# A minibinder against a short chain dehydrogenase

The target is a short chain dehydrogenase from Robiginitalea, possibly a single domain of it. Its binding site spans a helix, a neighbouring sheet and the surrounding loops.

Target sequence: MRKILVCTLLFFYYPSFSQTLTDESDKEELTYVLSNIQRTVEGHKSIFDGAFYFRVYQIWDSRGTPEGTFPGSEEAYSAYYIAVSPDGDYYVGAELFKVGGLIAPEWLGIEPQQYPEVKIRFRHGPHNQRKVVEYVLRPEIR

The binder has 67 residues, with an N-terminal loop leading into two helices.

Starting sequence: MKRKKMTPEEFRKNLKKHIEKAMKYVDEQIQEIRENYPPDDEEGKREESRLKGLYNILADAYEEQFG

All structures and outcomes below are computed, so experiments might tell a different story. Each round modifies the best design so far, called the parent. Residues belong to the binder unless marked as the target's.

## The two helices

Round 1, Met1Val/Lys21Gln/Glu42Lys, comes out far behind in the prediction. In the parent, Lys21 lies against target Glu29, Glu42 grazes target Gly64, and Met1 has no lasting partner. The variant cannot be placed reliably. Losing a positive charge beside a glutamate may contribute, but the substitutions are not separated.

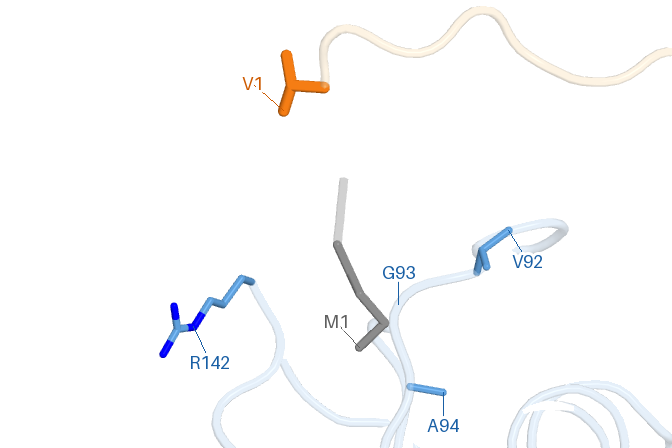
Met1Val is overlaid on the parent's pose near target Val92 and Arg142, with the old side chain gray, the new one orange and target residues blue. In every panel, a dashed line is a polar contact in that particular model; the text goes by what most predictions agree on, which may be fewer bonds.

In round 2, Leu54Lys is predicted to be very harmful. Leu54, on the second helix, nestles among target Leu30, Ile59 and Tyr81. With lysine there, no dependable complex emerges, probably because burying a charge in this hydrophobic patch is costly.

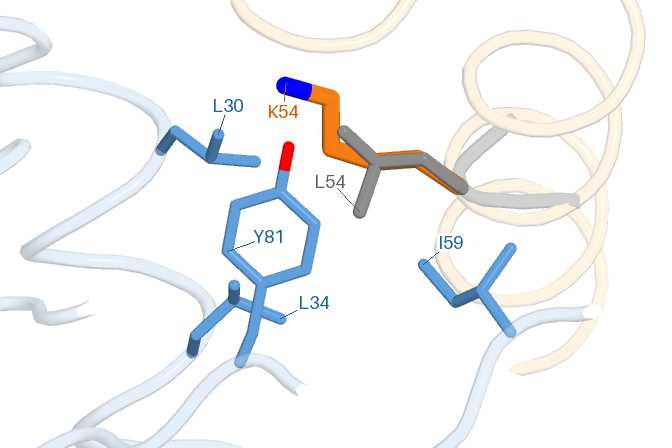
Leu54Lys is overlaid on the parent's pose among target Leu30, Leu34, Ile59 and Tyr81.

Lys4Glu/His18Met/Ser49Ala comes out ahead in the prediction in round 3 and becomes the parent. His18 hydrogen-bonds to target Glu29, whereas the flexible, nonpolar Met18 simply packs against target Glu29 and Tyr32. Ala49 gives up serine's hydrogen bond to the backbone of target Trp60 and meets target Arg63, while position 4 remains peripheral. Elsewhere, Asn14 gains a hydrogen bond to target Tyr32 and Met6 leaves target Tyr90. The credit belongs to the set.

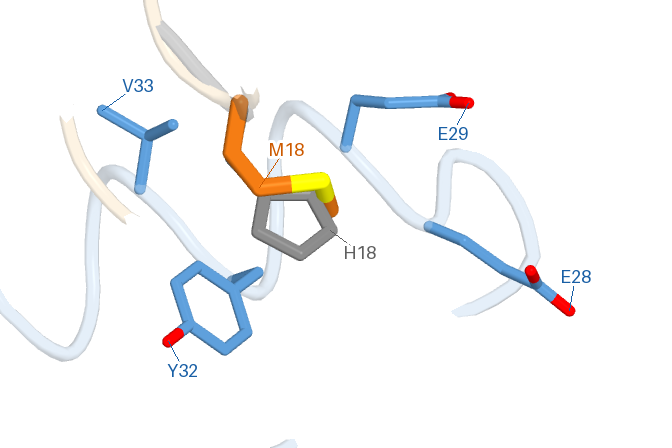
His18Met is shown with target Glu28, Glu29, Tyr32 and Val33.

Round 4 tries Met6Leu/Arg46Ala/Ala61Val, which is far inferior by the score. On the parent's second helix, Arg46 reaches target Asp61 and Tyr77, and Ala61 fits against target Ile37; Met6 has no steady contact. The variant's placement is uncertain. Shortening the arginine or crowding the alanine's space could be responsible.

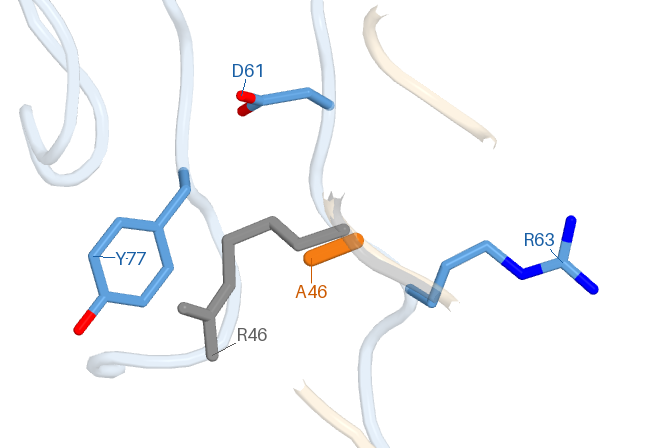
Arg46Ala is overlaid on the parent's pose beside target Asp61, Arg63 and Tyr77.

## The N-terminal loop and second helix

Arg3Phe, in round 5, falls far behind in the prediction. Arg3 only brushes target Tyr91 and Val92, yet phenylalanine leaves no convincing binding mode. Such light contacts do not explain the result.

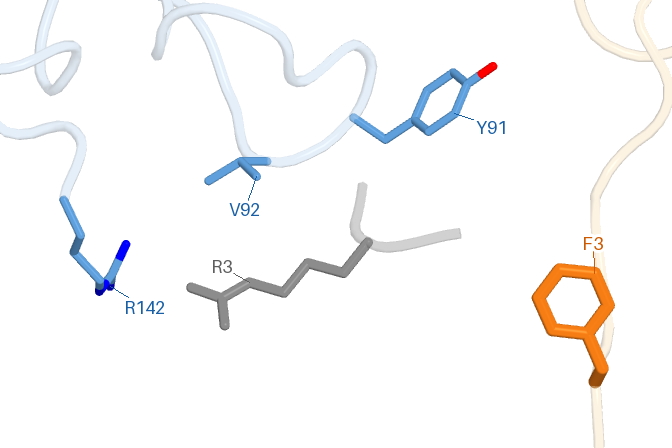
Arg3Phe is overlaid on the parent's pose near target Tyr91, Val92 and Arg142.

Round 6 combines Met1Ala/Gly53Glu/Leu54Ala and is predicted to be severely harmful. In the parent, Met1 touches target Val92 and Gly53 lies just within reach of target Ile59. The variant has no reliable fit, plausibly because Ala54 underfills the hydrophobic patch while Glu53 brings bulk and charge to its edge.

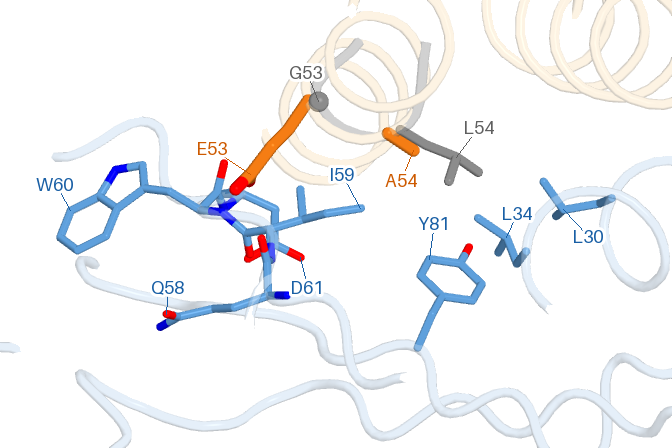
Leu54Ala and Gly53Glu are overlaid on the parent's pose near target Leu30, Ile59, Asp61 and Tyr81.

In round 7, Arg3Glu/Asp60Val proves greatly inferior by the score. It reverses the charge at position 3 and removes the carboxylate that forms a salt bridge with target Arg39. Either change might explain why no trustworthy complex is found.

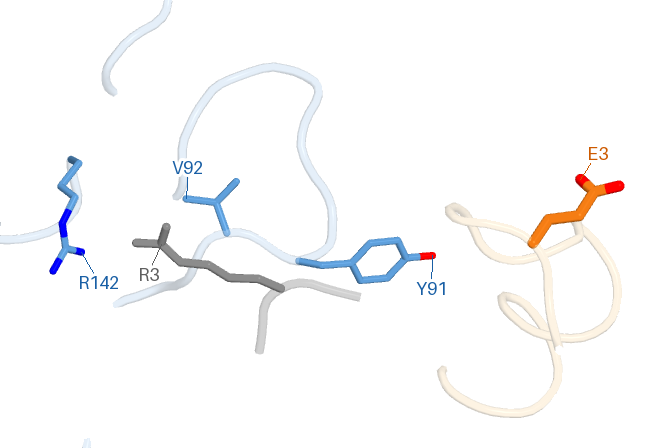
Arg3Glu is overlaid on the parent's pose near target Tyr91, Val92 and Arg142.

## The first helix and the loop before it

Round 8, Phe11His/Leu15Tyr, is predicted to be helpful, and both substitutions are kept. Where Phe11 rests on target Asn36, His11 also reaches target Tyr90 and hydrogen-bonds to target Tyr32, which a phenyl ring cannot do. Leu15 touches target Tyr32 and Ile37; the broader Tyr15 covers target Tyr32, Val33 and Asn36. Polar rings may suit this partly polar surface.

Farther away, Arg3 settles against target Pro86 and Arg142, and Glu4 forms a backbone hydrogen bond with target Val92, although Asp60 loses its salt bridge.

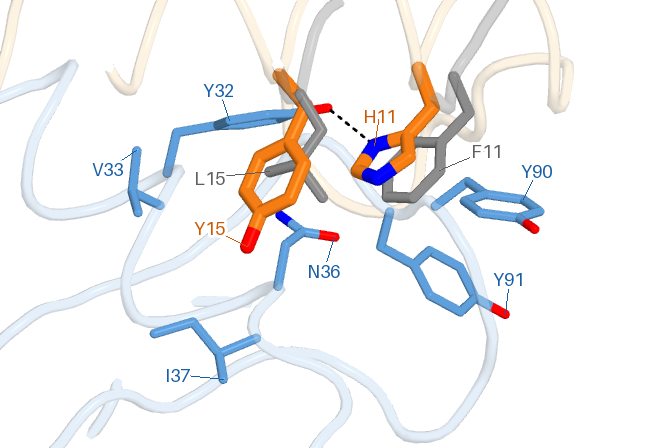
Phe11His and Leu15Tyr are shown with target Tyr32, Val33, Asn36, Ile37 and Tyr90.

Met6Leu/Pro8Lys is superior by the score in round 9 and is carried forward. By now Met6 touches target Tyr32 and Val92 and shares a backbone hydrogen bond with target Tyr90. Leu6 keeps all but the first of these, and Lys8 leans on target Tyr90 as proline does. The contacts offer no clear reason for the gain.

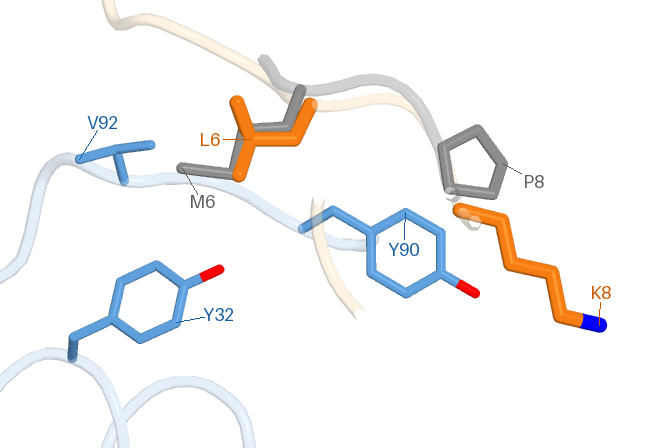
Met6Leu and Pro8Lys appear beside target Tyr32, Tyr90 and Val92.

With Glu4Asn, round 10 comes out behind in the prediction. Asn4 loses the backbone bond and packing with target Val92 and merely skims target Tyr91. Lys5 and Leu6 lose their contacts too. A side chain can thus influence backbone bonds, perhaps by changing the loop's preferred shape.

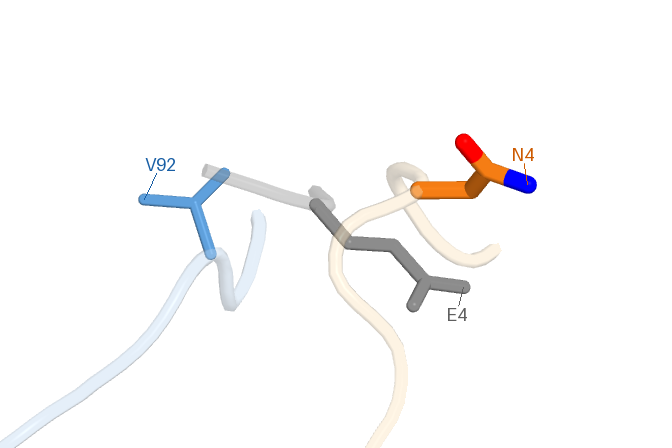
Glu4Asn is shown beside target Val92.

## The hydrophobic patch and the target's tyrosines

Round 11 makes Leu54Val, which is predicted to be highly harmful. Valine still touches target Leu30, Ile59 and Tyr81, but the binder shifts and the backbone bonds of Glu4 and Leu6 disappear. The shorter, beta-branched side chain may reach the patch only by pulling the distant loop out of position.

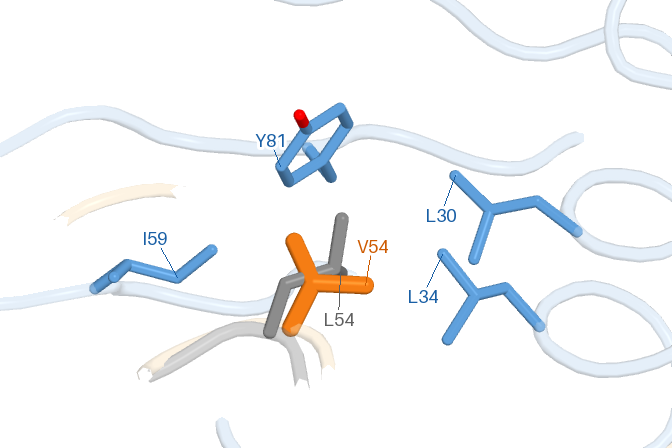
Leu54Val sits among target Leu30, Leu34, Ile59 and Tyr81.

Lys5His/Met18Phe, in round 12, is inferior by the score. Both positions keep their partners: target Tyr91 for His5, and target Glu29 and Tyr32 for Phe18. However, Asn14 loses its hydrogen bond and packing with target Tyr32. The rigid phenyl ring one turn away might disturb it, though His5 could also matter.

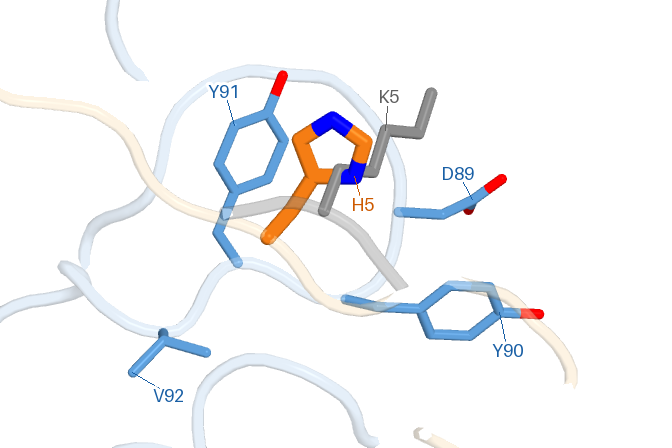
Lys5His is shown with target Asp89, Tyr90, Tyr91 and Val92.

In round 13, His11Tyr/Met18Val/Ile57Tyr lands far behind in the prediction. It alters two neighbours of target Tyr32, including the hydrogen-bonding histidine, and enlarges a residue that fits against target Tyr57 and Ile59. No credible arrangement results, and any of the three could be the cause.

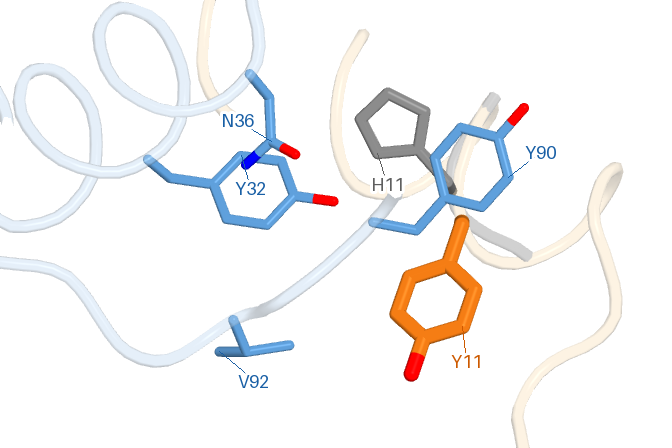
His11Tyr is overlaid on the parent's pose near target Tyr32, Asn36, Tyr90 and Val92.

Asn14Tyr puts round 14 ahead in the prediction and joins the parent. Tyrosine gives up asparagine's hydrogen bond to target Tyr32 but still packs against it, and Lys5 gains contact with target Asp89. A broad aromatic surface seems more useful here than that hydrogen bond.

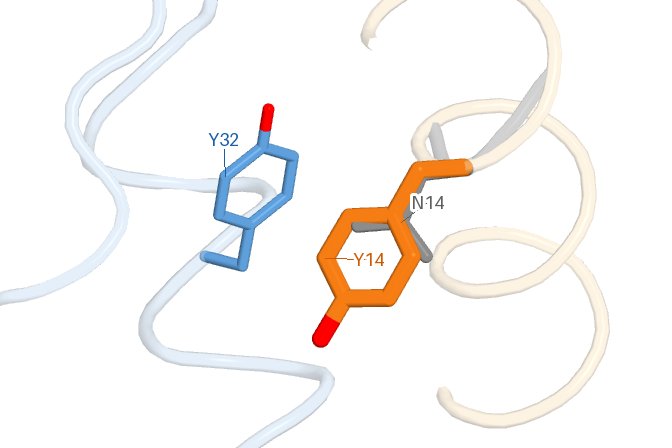
Asn14Tyr is shown next to target Tyr32.

## Along the helical faces

Round 15, Lys13Ala/Ile19Ser/Asn56Ser, is predicted to be harmless but no real gain, so the parent stays. Positions 13 and 56 have no persistent target contact before or after. Ser19 retains only a trace of isoleucine's packing against target Val33, suggesting that this contact is dispensable.

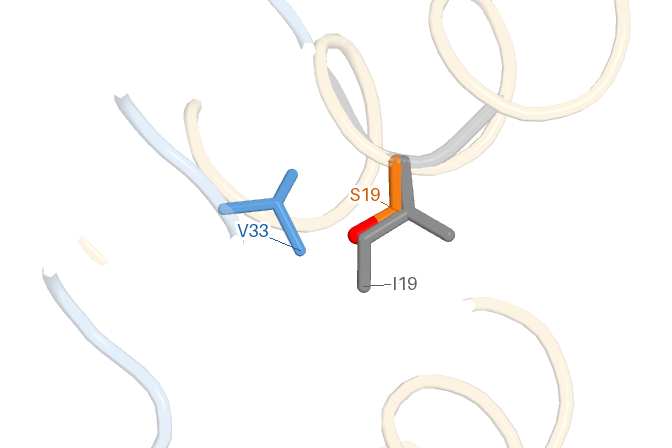
Ile19Ser is shown beside target Val33.

Pro38Ala/Arg50Ile/Ala61Gly is about level by the score in round 16 and is not adopted. Arg50 hydrogen-bonds to target Tyr81 but sits near the positive target Lys98. Ile50 sheds both interactions and lies against target Ile59, Trp60 and Ser78. Gly61 nearly loses target Ile37, and position 38 stays out of contact. Target Arg63 gains a salt bridge with Glu42 but also a like-charged neighbour in Lys45. Gains and losses may cancel.

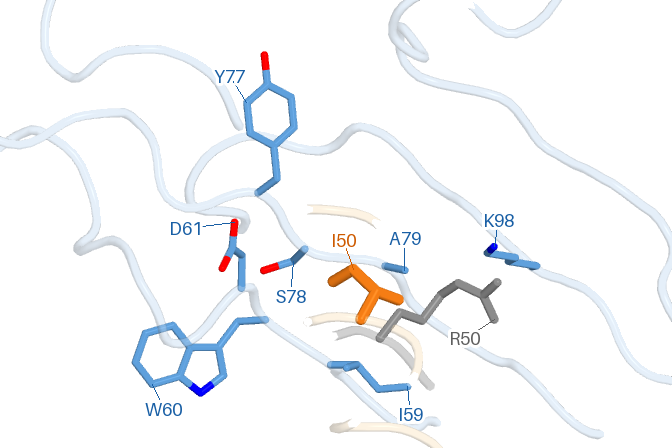
Arg50Ile appears with target Ile59, Trp60, Asp61, Ser78 and Lys98.

In round 17, Leu6Gly/Ala49Leu/Leu54Arg is predicted to be very harmful. It removes the side chain resting on target Val92 at position 6, adds bulk beside target Asp61, and puts a charge in the hydrophobic patch. The complex is no longer well defined. Arg54 is a likely culprit, given the result with lysine alone.

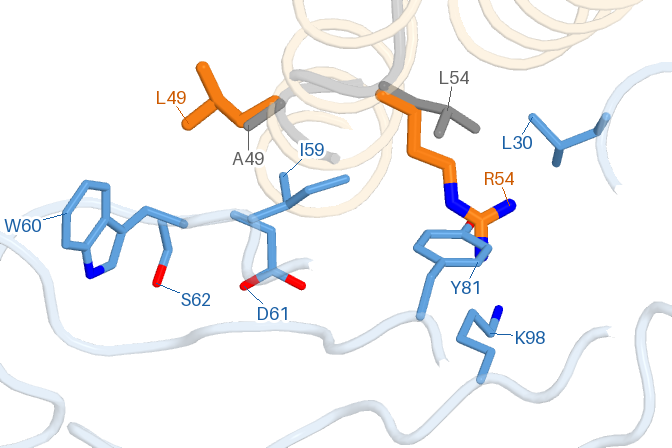
Leu54Arg and Ala49Leu are overlaid on the parent's pose near target Leu30, Ile59, Asp61 and Tyr81.

Round 18, Tyr15Phe/Tyr25Leu/Ala61Gly, comes out roughly even in the prediction, leaving the parent unchanged. Phe15 keeps tyrosine's partners and adds target Ile37, so the ring probably matters more than its hydroxyl. Leu25 loses target Lys27, and Gly61 scarcely reaches target Ile37. Possibly compensating, Lys21 forms a salt bridge with target Glu29, and Glu64 hydrogen-bonds to the backbone of target Gln38.

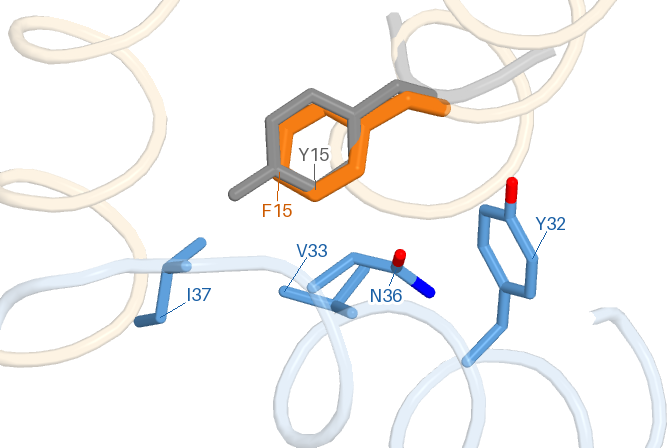
Tyr15Phe is shown with target Tyr32, Val33, Asn36 and Ile37.

## The whole interface

The best design is that of round 14, far ahead of the start in the prediction and with a confidently modelled interface. It carries Lys4Glu/Met6Leu/Pro8Lys/Phe11His/Asn14Tyr/Leu15Tyr/His18Met/Ser49Ala.

Final sequence: MKREKLTKEEHRKYYKKMIEKAMKYVDEQIQEIRENYPPDDEEGKREEARLKGLYNILADAYEEQFG

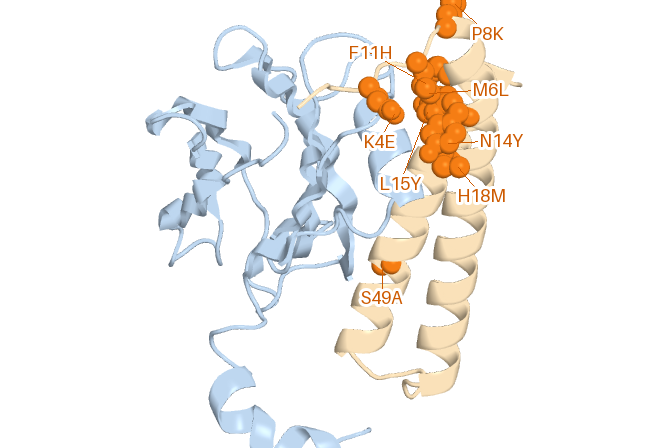
The final complex shows the target in pale blue and the binder in pale orange, with side chains that differ from the start as orange spheres.

The predictions favor leucine at position 54, against target Leu30, Ile59 and Tyr81, with the aliphatic Ile57 and Leu58 alongside. Every variant with a smaller or charged residue at 54 fares far worse. Around target Tyr32, they favor His11 together with an aromatic ring at 15, tyrosine at 14 and, less certainly, a flexible methionine at 18.

They also favor an N-terminal loop whose backbone pairs with target Tyr90 and Val92 through Leu6 and Glu4. Asparagine at 4 and phenylalanine at 3 are best avoided, and keeping Arg3 and Arg46 is prudent, although the latter is never changed alone. Positions 13, 19, 25, 38, 50, 56 and 61 appear more forgiving in the combinations tried, with the caution that 61 is seen to tolerate only a smaller residue.